The target is an immunity protein 30 domain-containing protein from Leptolyngbyaceae, and the sequence used here may be just one domain of it. The site is a largely nonpolar surface of neighbouring helices and an adjoining loop, interspersed with polar and charged side chains.

Target sequence: MSSDSLIDLLEANRLMRSTDEVACFEQTLEQLAQYPDAADLPRLHLIFDDACEHPEVMFSLVHFLESFDVQQQVEAFVQVMPKMVNRAAEWTAILHSRMMNDEIARSVFEERSRFVKIPTAISIK

The starting design, a 67-residue minibinder: SREGLIMKLNFLKLLHEIIVATYEELVKMYEESGDGEEKEELKEEIEEVEQQIETAKRLIAQTEAQL

All structures and binding effects described here are inferred by computation, not observed in experiments.

At the start, the binder's first helix sets Phe11 against target Met81, Thr92, Ala93, His96 and Phe109, and Leu15 against target Met81, Pro82 and Val85. From the second helix, Gln52, Thr55 and Leu59 meet target Pro82, Val85 and Ala89, respectively. Each variant is made from, and compared with, the best design so far, called the working design. Residues belong to the binder unless marked as the target's.

## Variant 1

With tryptophan in place of Thr22 and aspartate in place of Glu48, the variant is predicted to bind more weakly. Thr22 has no stable partner, whereas Trp22 reaches target Ile118 and Thr120. However, Leu26 leaves target Ile122, and position 48 loses its faint contact with target Lys83. The new packing apparently fails to repay these losses.

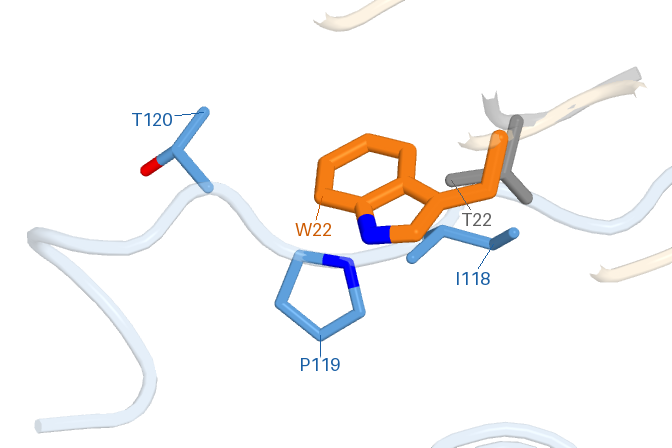
Tryptophan (new side chain, orange) in place of Thr22 (old side chain, gray), with target Ile118, Pro119 and Thr120 in blue. Here and below, any dashes link polar atoms that lie close in one sampled model; the text counts only contacts that most of the models share.

## Variant 2

Valine goes in place of both Thr22 and Leu26, tyrosine in place of Glu25 and isoleucine in place of Glu45. Predicted affinity falls sharply. In the working design, Leu26 rests on target Ile122, while Glu25 and Glu45 graze target Ile118 and Ile122. The variant cannot be placed reliably on the target, and these modest contacts do not explain so large a fall.

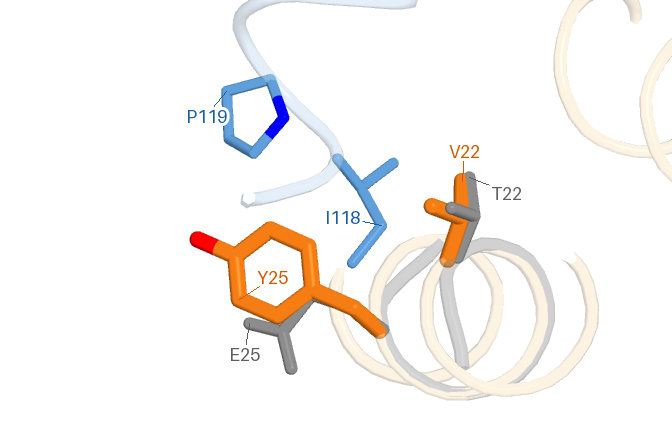
Tyrosine in place of Glu25 and valine in place of Thr22, overlaid on the earlier pose beside target Ile118 and Pro119.

## Variant 3

Serine in place of Phe11 and tyrosine in place of Thr22 make a much poorer predicted binder. No dependable bound structure emerges. Small, polar serine probably cannot fill the space that Phe11 occupies between target Met81, His96 and Phe109, though the tyrosine may also contribute.

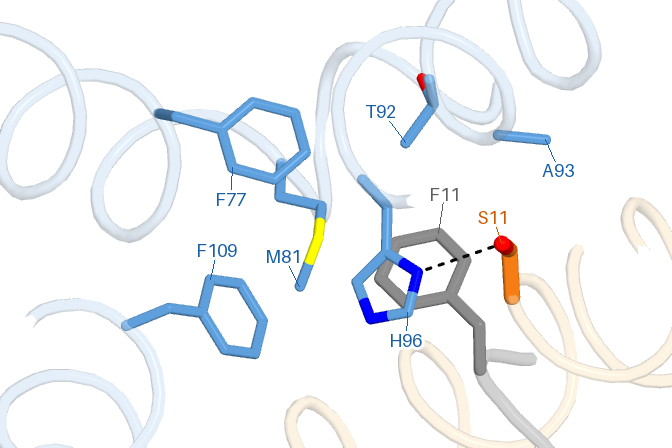
Serine in place of Phe11, with target Phe77, Met81, His96 and Phe109.

## Variant 4

This variant has isoleucine in place of Phe11, tyrosine in place of Leu12, valine in place of Leu14 and aspartate in place of Glu25. It scores about level with the working design and is not kept.

The binder sits differently. Ile11 retains target Thr92, Ala93 and His96 but exchanges target Met81 and Phe109 for Val85. Val14 keeps target Phe109 and adds His96, while Tyr12 and Asp25 make only glancing contacts. An aromatic ring at position 11 thus seems dispensable, at least alongside these mutations.

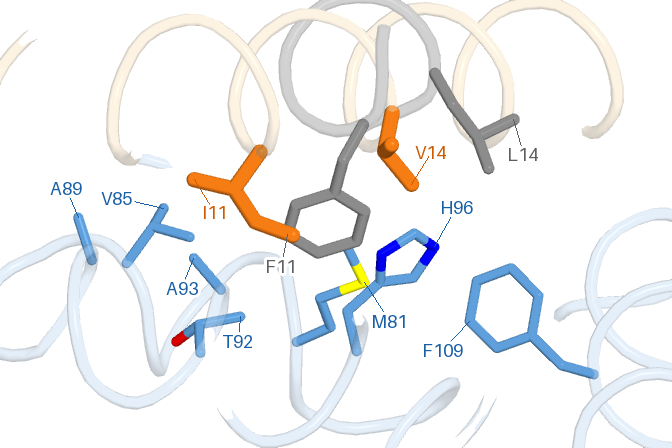
Isoleucine in place of Phe11 and valine in place of Leu14, with target Val85, Thr92, Ala93, His96 and Phe109.

## Variant 5

With aspartate in place of both Phe11 and Glu25, tyrosine in place of Glu45 and phenylalanine in place of Leu59, predicted affinity falls steeply. The binder's placement is uncertain. Burying a carboxylate in Phe11's largely nonpolar surroundings would be costly, which makes Asp11 the main suspect, although Leu59's contact with target Ala89 may suffer too.

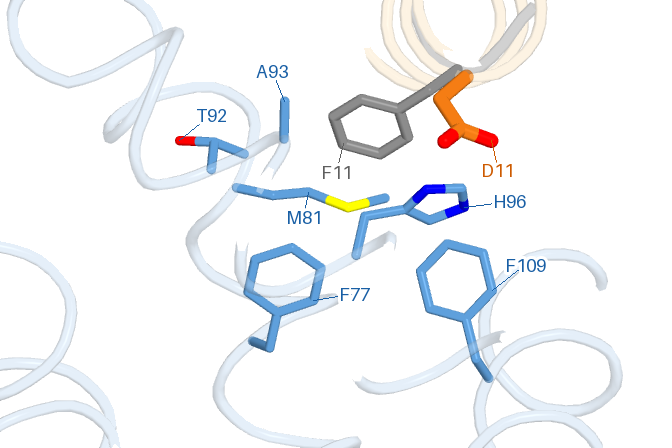
Aspartate in place of Phe11, overlaid on the earlier pose among target Phe77, Met81, His96 and Phe109.

## Variant 6

Leucine in place of Phe11, with methionine in place of both Leu15 and Thr22, scores far below the working design. There is no trustworthy complex to inspect. Both Phe11 and Leu15 normally press on target Met81, and their replacements remain nonpolar, suggesting that shape matters as well as hydrophobicity.

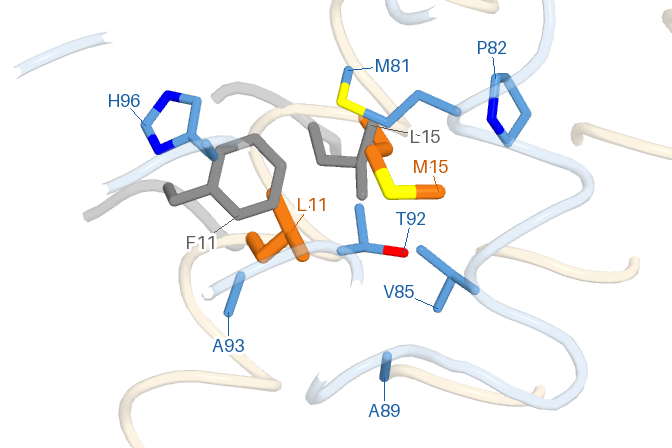
Leucine in place of Phe11 and methionine in place of Leu15, with target Met81, Pro82, Val85 and His96.

## Variant 7

Given glycine in place of Met7 and tyrosine in place of both Lys8 and Thr55, the design is predicted to bind far more weakly. Its position on the target is unresolved. The mutations remove Met7's side chain from target Ser97, take away the charge that pairs Lys8 with target Glu90, and add bulk beside target Val85. Glycine also tends to destabilize helices, so several causes are plausible.

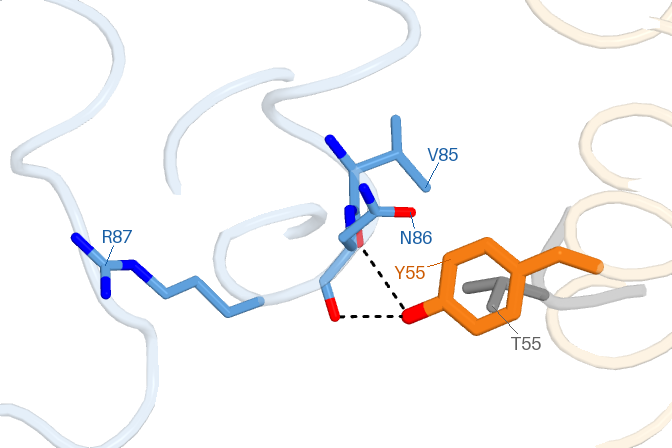
Tyrosine in place of Thr55, with target Val85, Asn86 and Arg87.

## Variant 8

The mutations are isoleucine in place of Leu15, methionine in place of Ile19, lysine in place of Glu25 and tryptophan in place of Leu59. The result is a far poorer predicted binder, with no convincing bound arrangement. Between them, Leu15, Ile19 and Leu59 cover target Met81, Pro82, Val85 and Ala89. Isoleucine branches nearer the backbone than leucine and tryptophan is much larger, so either could spoil that fit.

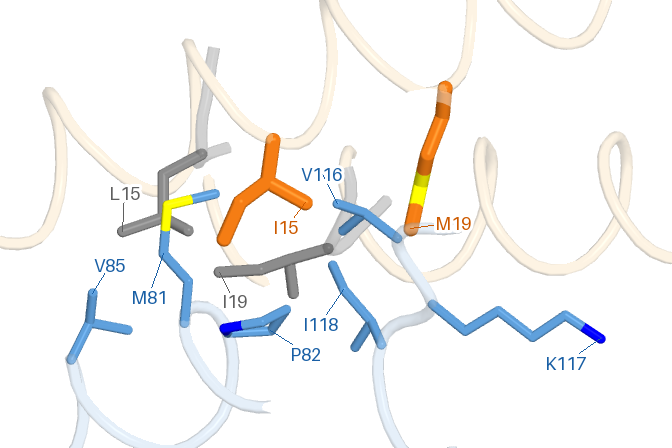
Isoleucine in place of Leu15 and methionine in place of Ile19, with target Met81, Pro82, Val85 and Ile118.

## Variant 9

Arginine in place of Thr22, glutamate in place of Lys28 and lysine in place of Arg58 leave predicted affinity essentially unchanged, and the working design stays. None of these positions holds a lasting target contact before or after, which may explain the tolerance. Elsewhere, Leu14 gains target Lys117 while Leu26 loses target Ile122.

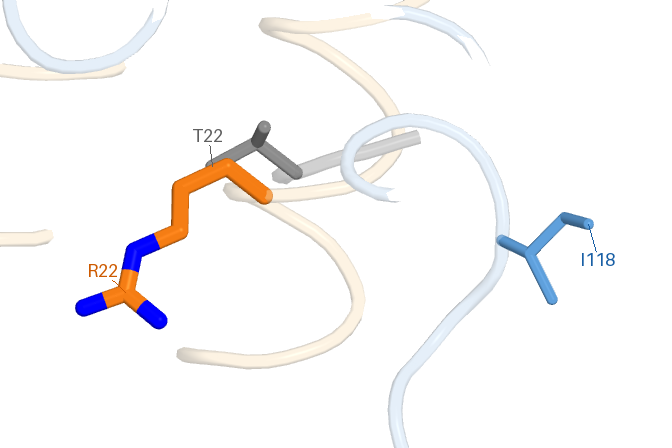
Arginine in place of Thr22, with target Ile118.

## Variant 10

Here threonine goes in place of Phe11, aspartate in place of Glu44, isoleucine in place of Glu45 and phenylalanine in place of Gln52. The variant scores far below the working design and finds no reliable seat on the target. The glutamates make little or no contact, and Gln52 lies on target Pro82. Losing Phe11's broad packing to a small polar residue is the likeliest cause, though it is not isolated.

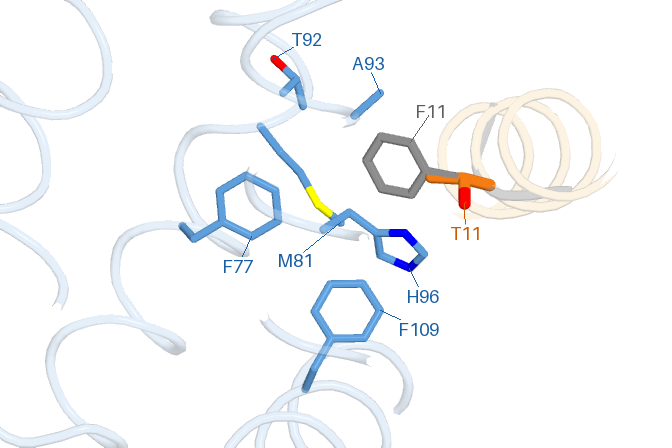
Threonine in place of Phe11, overlaid on the earlier pose among target Phe77, Met81, His96 and Phe109.

## Variant 11

With glutamate in place of both Ile6 and Thr22, the variant is predicted to bind more tightly and becomes the working design. Position 6 stays off the interface, but Glu22, unlike the threonine, settles against target Pro82, presumably through its methylene groups. Met7 also gains target Met100, and Gln52 gains target Val85. This wider packing may account for the rise, though neither mutation can be credited alone.

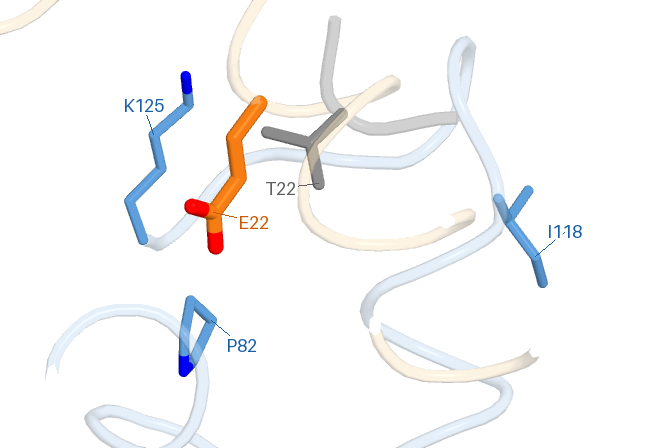
Glutamate in place of Thr22, with target Pro82, Ile118 and Lys125.

## Variant 12

Threonine in place of Ile19 and valine in place of Thr55 give a poorer predicted binder. Thr19 only skims target Pro82, which Ile19 covers. Val55 keeps target Val85 but lacks threonine's hydroxyl, and the working design's hydrogen bond to target Asn86 disappears. Glu22 and Gln52 also lose their newly gained contacts. The pattern suggests a preference for nonpolar bulk at position 19 and a polar group at 55.

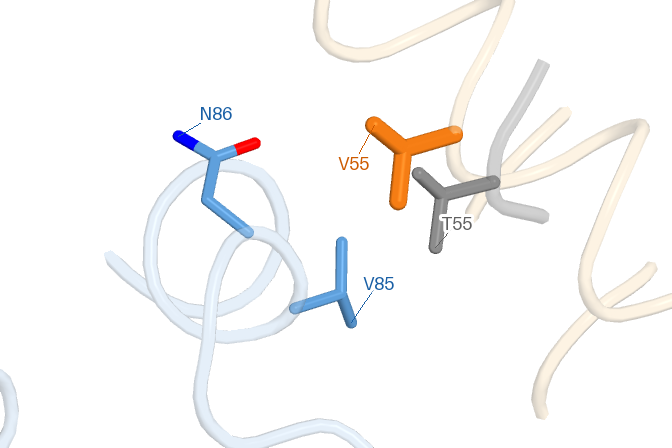
Valine in place of Thr55, with target Val85 and Asn86.

## Variant 13

With arginine in place of Lys8, phenylalanine in place of Leu15, glutamine in place of Glu25 and threonine in place of Gln52, predicted affinity falls. Phe15 keeps leucine's partners, but Arg8 loses the salt bridge to target Glu90 despite retaining the charge. Thr52 leaves target Val85 and scarcely reaches Pro82, and position 25 remains unengaged.

The binder shifts: Leu14 gains target His96, Glu22 trades target Pro82 for Val116, and Met7 and Phe11 lose target Met100 and Phe109, respectively. The losses appear to outweigh the gains.

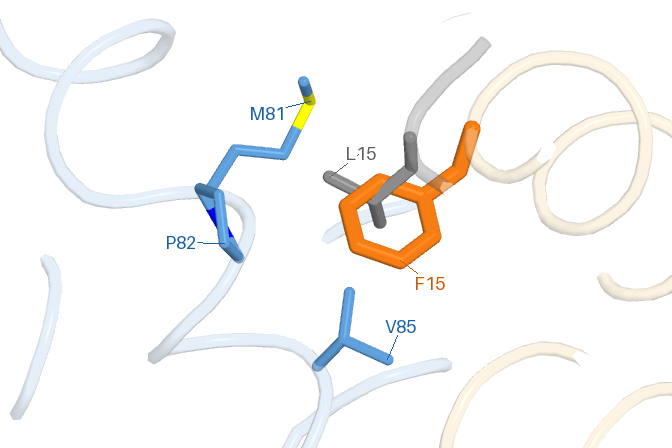
Phenylalanine in place of Leu15, with target Met81, Pro82 and Val85.

## Variant 14

Carrying arginine in place of Phe11, phenylalanine in place of Leu14 and isoleucine in place of Leu15, this variant is predicted to bind much more weakly. Its bound geometry is indeterminate. Arginine would bring a charge among target Phe77, Met81 and Phe109, which surround Phe11 in the working design. That is probably costly, and the neighbouring packing of both leucines may be disturbed too.

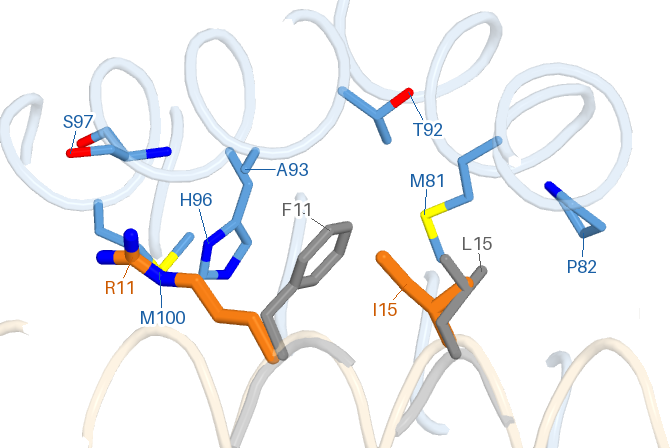
Arginine in place of Phe11 and isoleucine in place of Leu15, overlaid on the earlier pose beside target Met81, Pro82 and His96.

## Variant 15

Glutamate in place of Leu14, threonine in place of Glu22 and phenylalanine in place of Gln52 make a far better predicted binder, which becomes the working design. Glu14 exchanges leucine's packing against target Phe109 and Lys117 for a hydrogen bond to target His96. The restored Thr22 leaves target Pro82 to lie against Val116 and hydrogen-bond to its backbone. Phe52 keeps target Pro82 and swaps Val85 for Lys83; both partners offer hydrocarbon surfaces suited to an aromatic ring.

As the binder shifts, Met7 trades target Met100 for Ala93 and Ile94, and Lys8 packs against target Glu90. Phe11 loses target Phe109, and Thr55 loosens from target Val85. Since Thr22 has no stable contact in the starting design, its new role probably depends on this shift. Phe52 also appears in variant 10, so its value may depend on keeping Phe11.

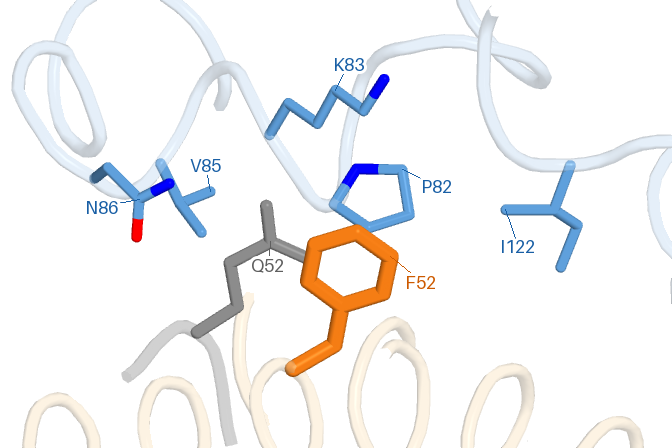
Phenylalanine in place of Gln52, with target Pro82, Lys83 and Val85.

## Variant 16

Leucine goes in place of Ile19, asparagine in place of Thr55 and lysine in place of both Glu24 and Ala61. Predicted affinity rises, and all four mutations are carried forward. Leu19 rests on target Pro82 and Asn55 hydrogen-bonds to target Asn86, partners that Ile19 and Thr55 only brush after the preceding shift. Lys8's packing moves from target Glu90 to Ala89, Leu12 gains target Val85, and Leu26 gains target Phe115. Neither new lysine engages the target, so positions 19 and 55 are the likelier contributors.

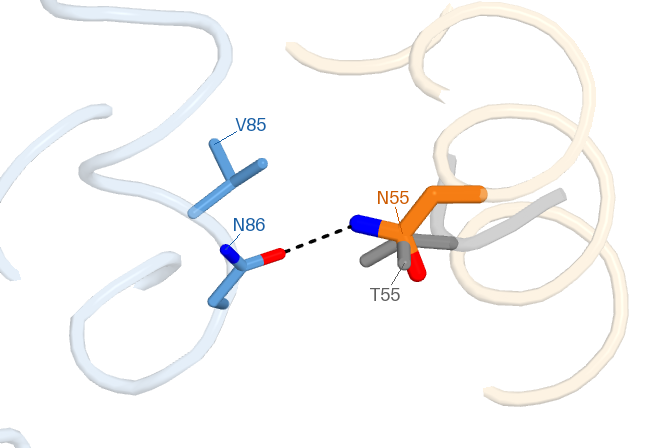
Asparagine in place of Thr55, with target Val85 and Asn86.

## Variant 17

With tryptophan in place of both Met7 and Phe52, and glutamine in place of both Thr22 and Asn55, the variant scores below the working design. Met7 lies across target Ala93, Ile94 and Ser97, whereas Trp7 merely grazes Ala93. Trp52 keeps target Pro82 and Lys83 but loses Ile118. Gln55 still bonds to target Asn86, while Gln22 moves its backbone partner from target Val116 to Ser113 and its packing from target Phe115 to Val116.

The binder shifts, parting Leu15 from target Pro82, and Glu25 and Leu26 from target Phe115. Every replacement is larger, so crowding is a plausible cause.

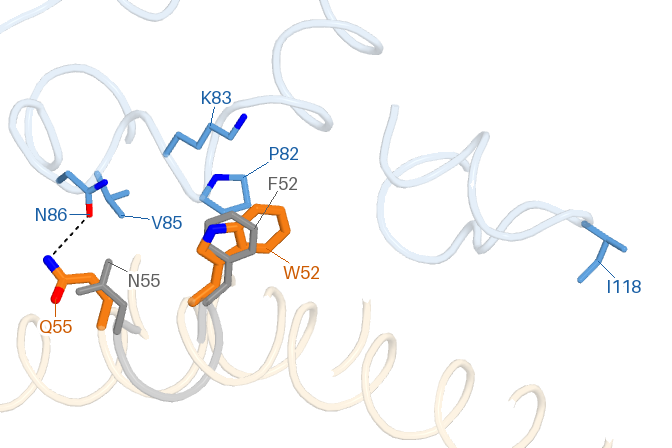
Tryptophan in place of Phe52 and glutamine in place of Asn55, with target Pro82, Lys83, Asn86 and Ile118.

## The resulting design

Variant 16 is the best overall, a far better predicted binder than the start, with a confidently modelled interface. It differs from the start by Glu6, Glu14, Leu19, Lys24, Phe52, Asn55 and Lys61.

Final sequence: SREGLEMKLNFLKELHEILVATYKELVKMYEESGDGEEKEELKEEIEEVEQFIENAKRLIKQTEAQL

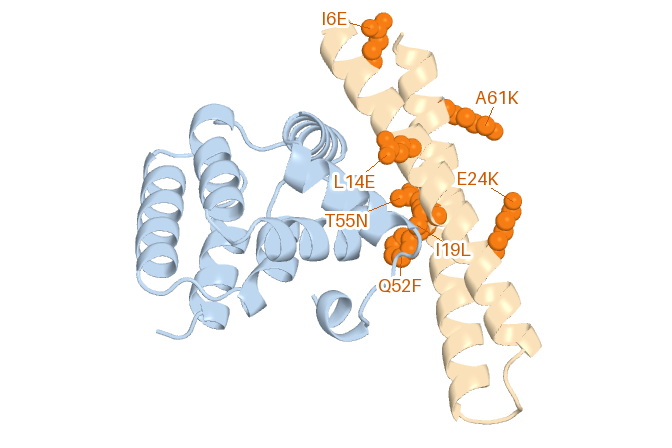
The final complex, with the target pale blue, the binder pale orange and side chains that differ from the start as orange spheres.

## What this target wants

The predictions favor a nonpolar core on the first helix: Phe11 against target Met81, Thr92, Ala93 and His96, Leu15 against target Met81, Pro82 and Val85, and Leu19 against target Pro82. Met7 extends this surface to target Ala93, Ile94 and Ser97, and Ile18, never varied, to target Met81, Phe109 and Ser113. Glu25, Leu26 and Met29 gather around target Phe115. On the second helix, the favored design lays a phenylalanine ring from position 52 over target Pro82, Lys83 and Ile118.

Around that core, the predictions favor hydrogen-bonding side chains: glutamate at 14 for target His96, threonine at 22 for the backbone of target Val116, and asparagine at 55 for target Asn86.

They disfavor polar or charged residues at 11, replacing Leu15, threonine at 19 paired with valine at 55, and enlarging several fitted side chains at once. Because mutations always arrive in groups here, each preference is an inference from combinations.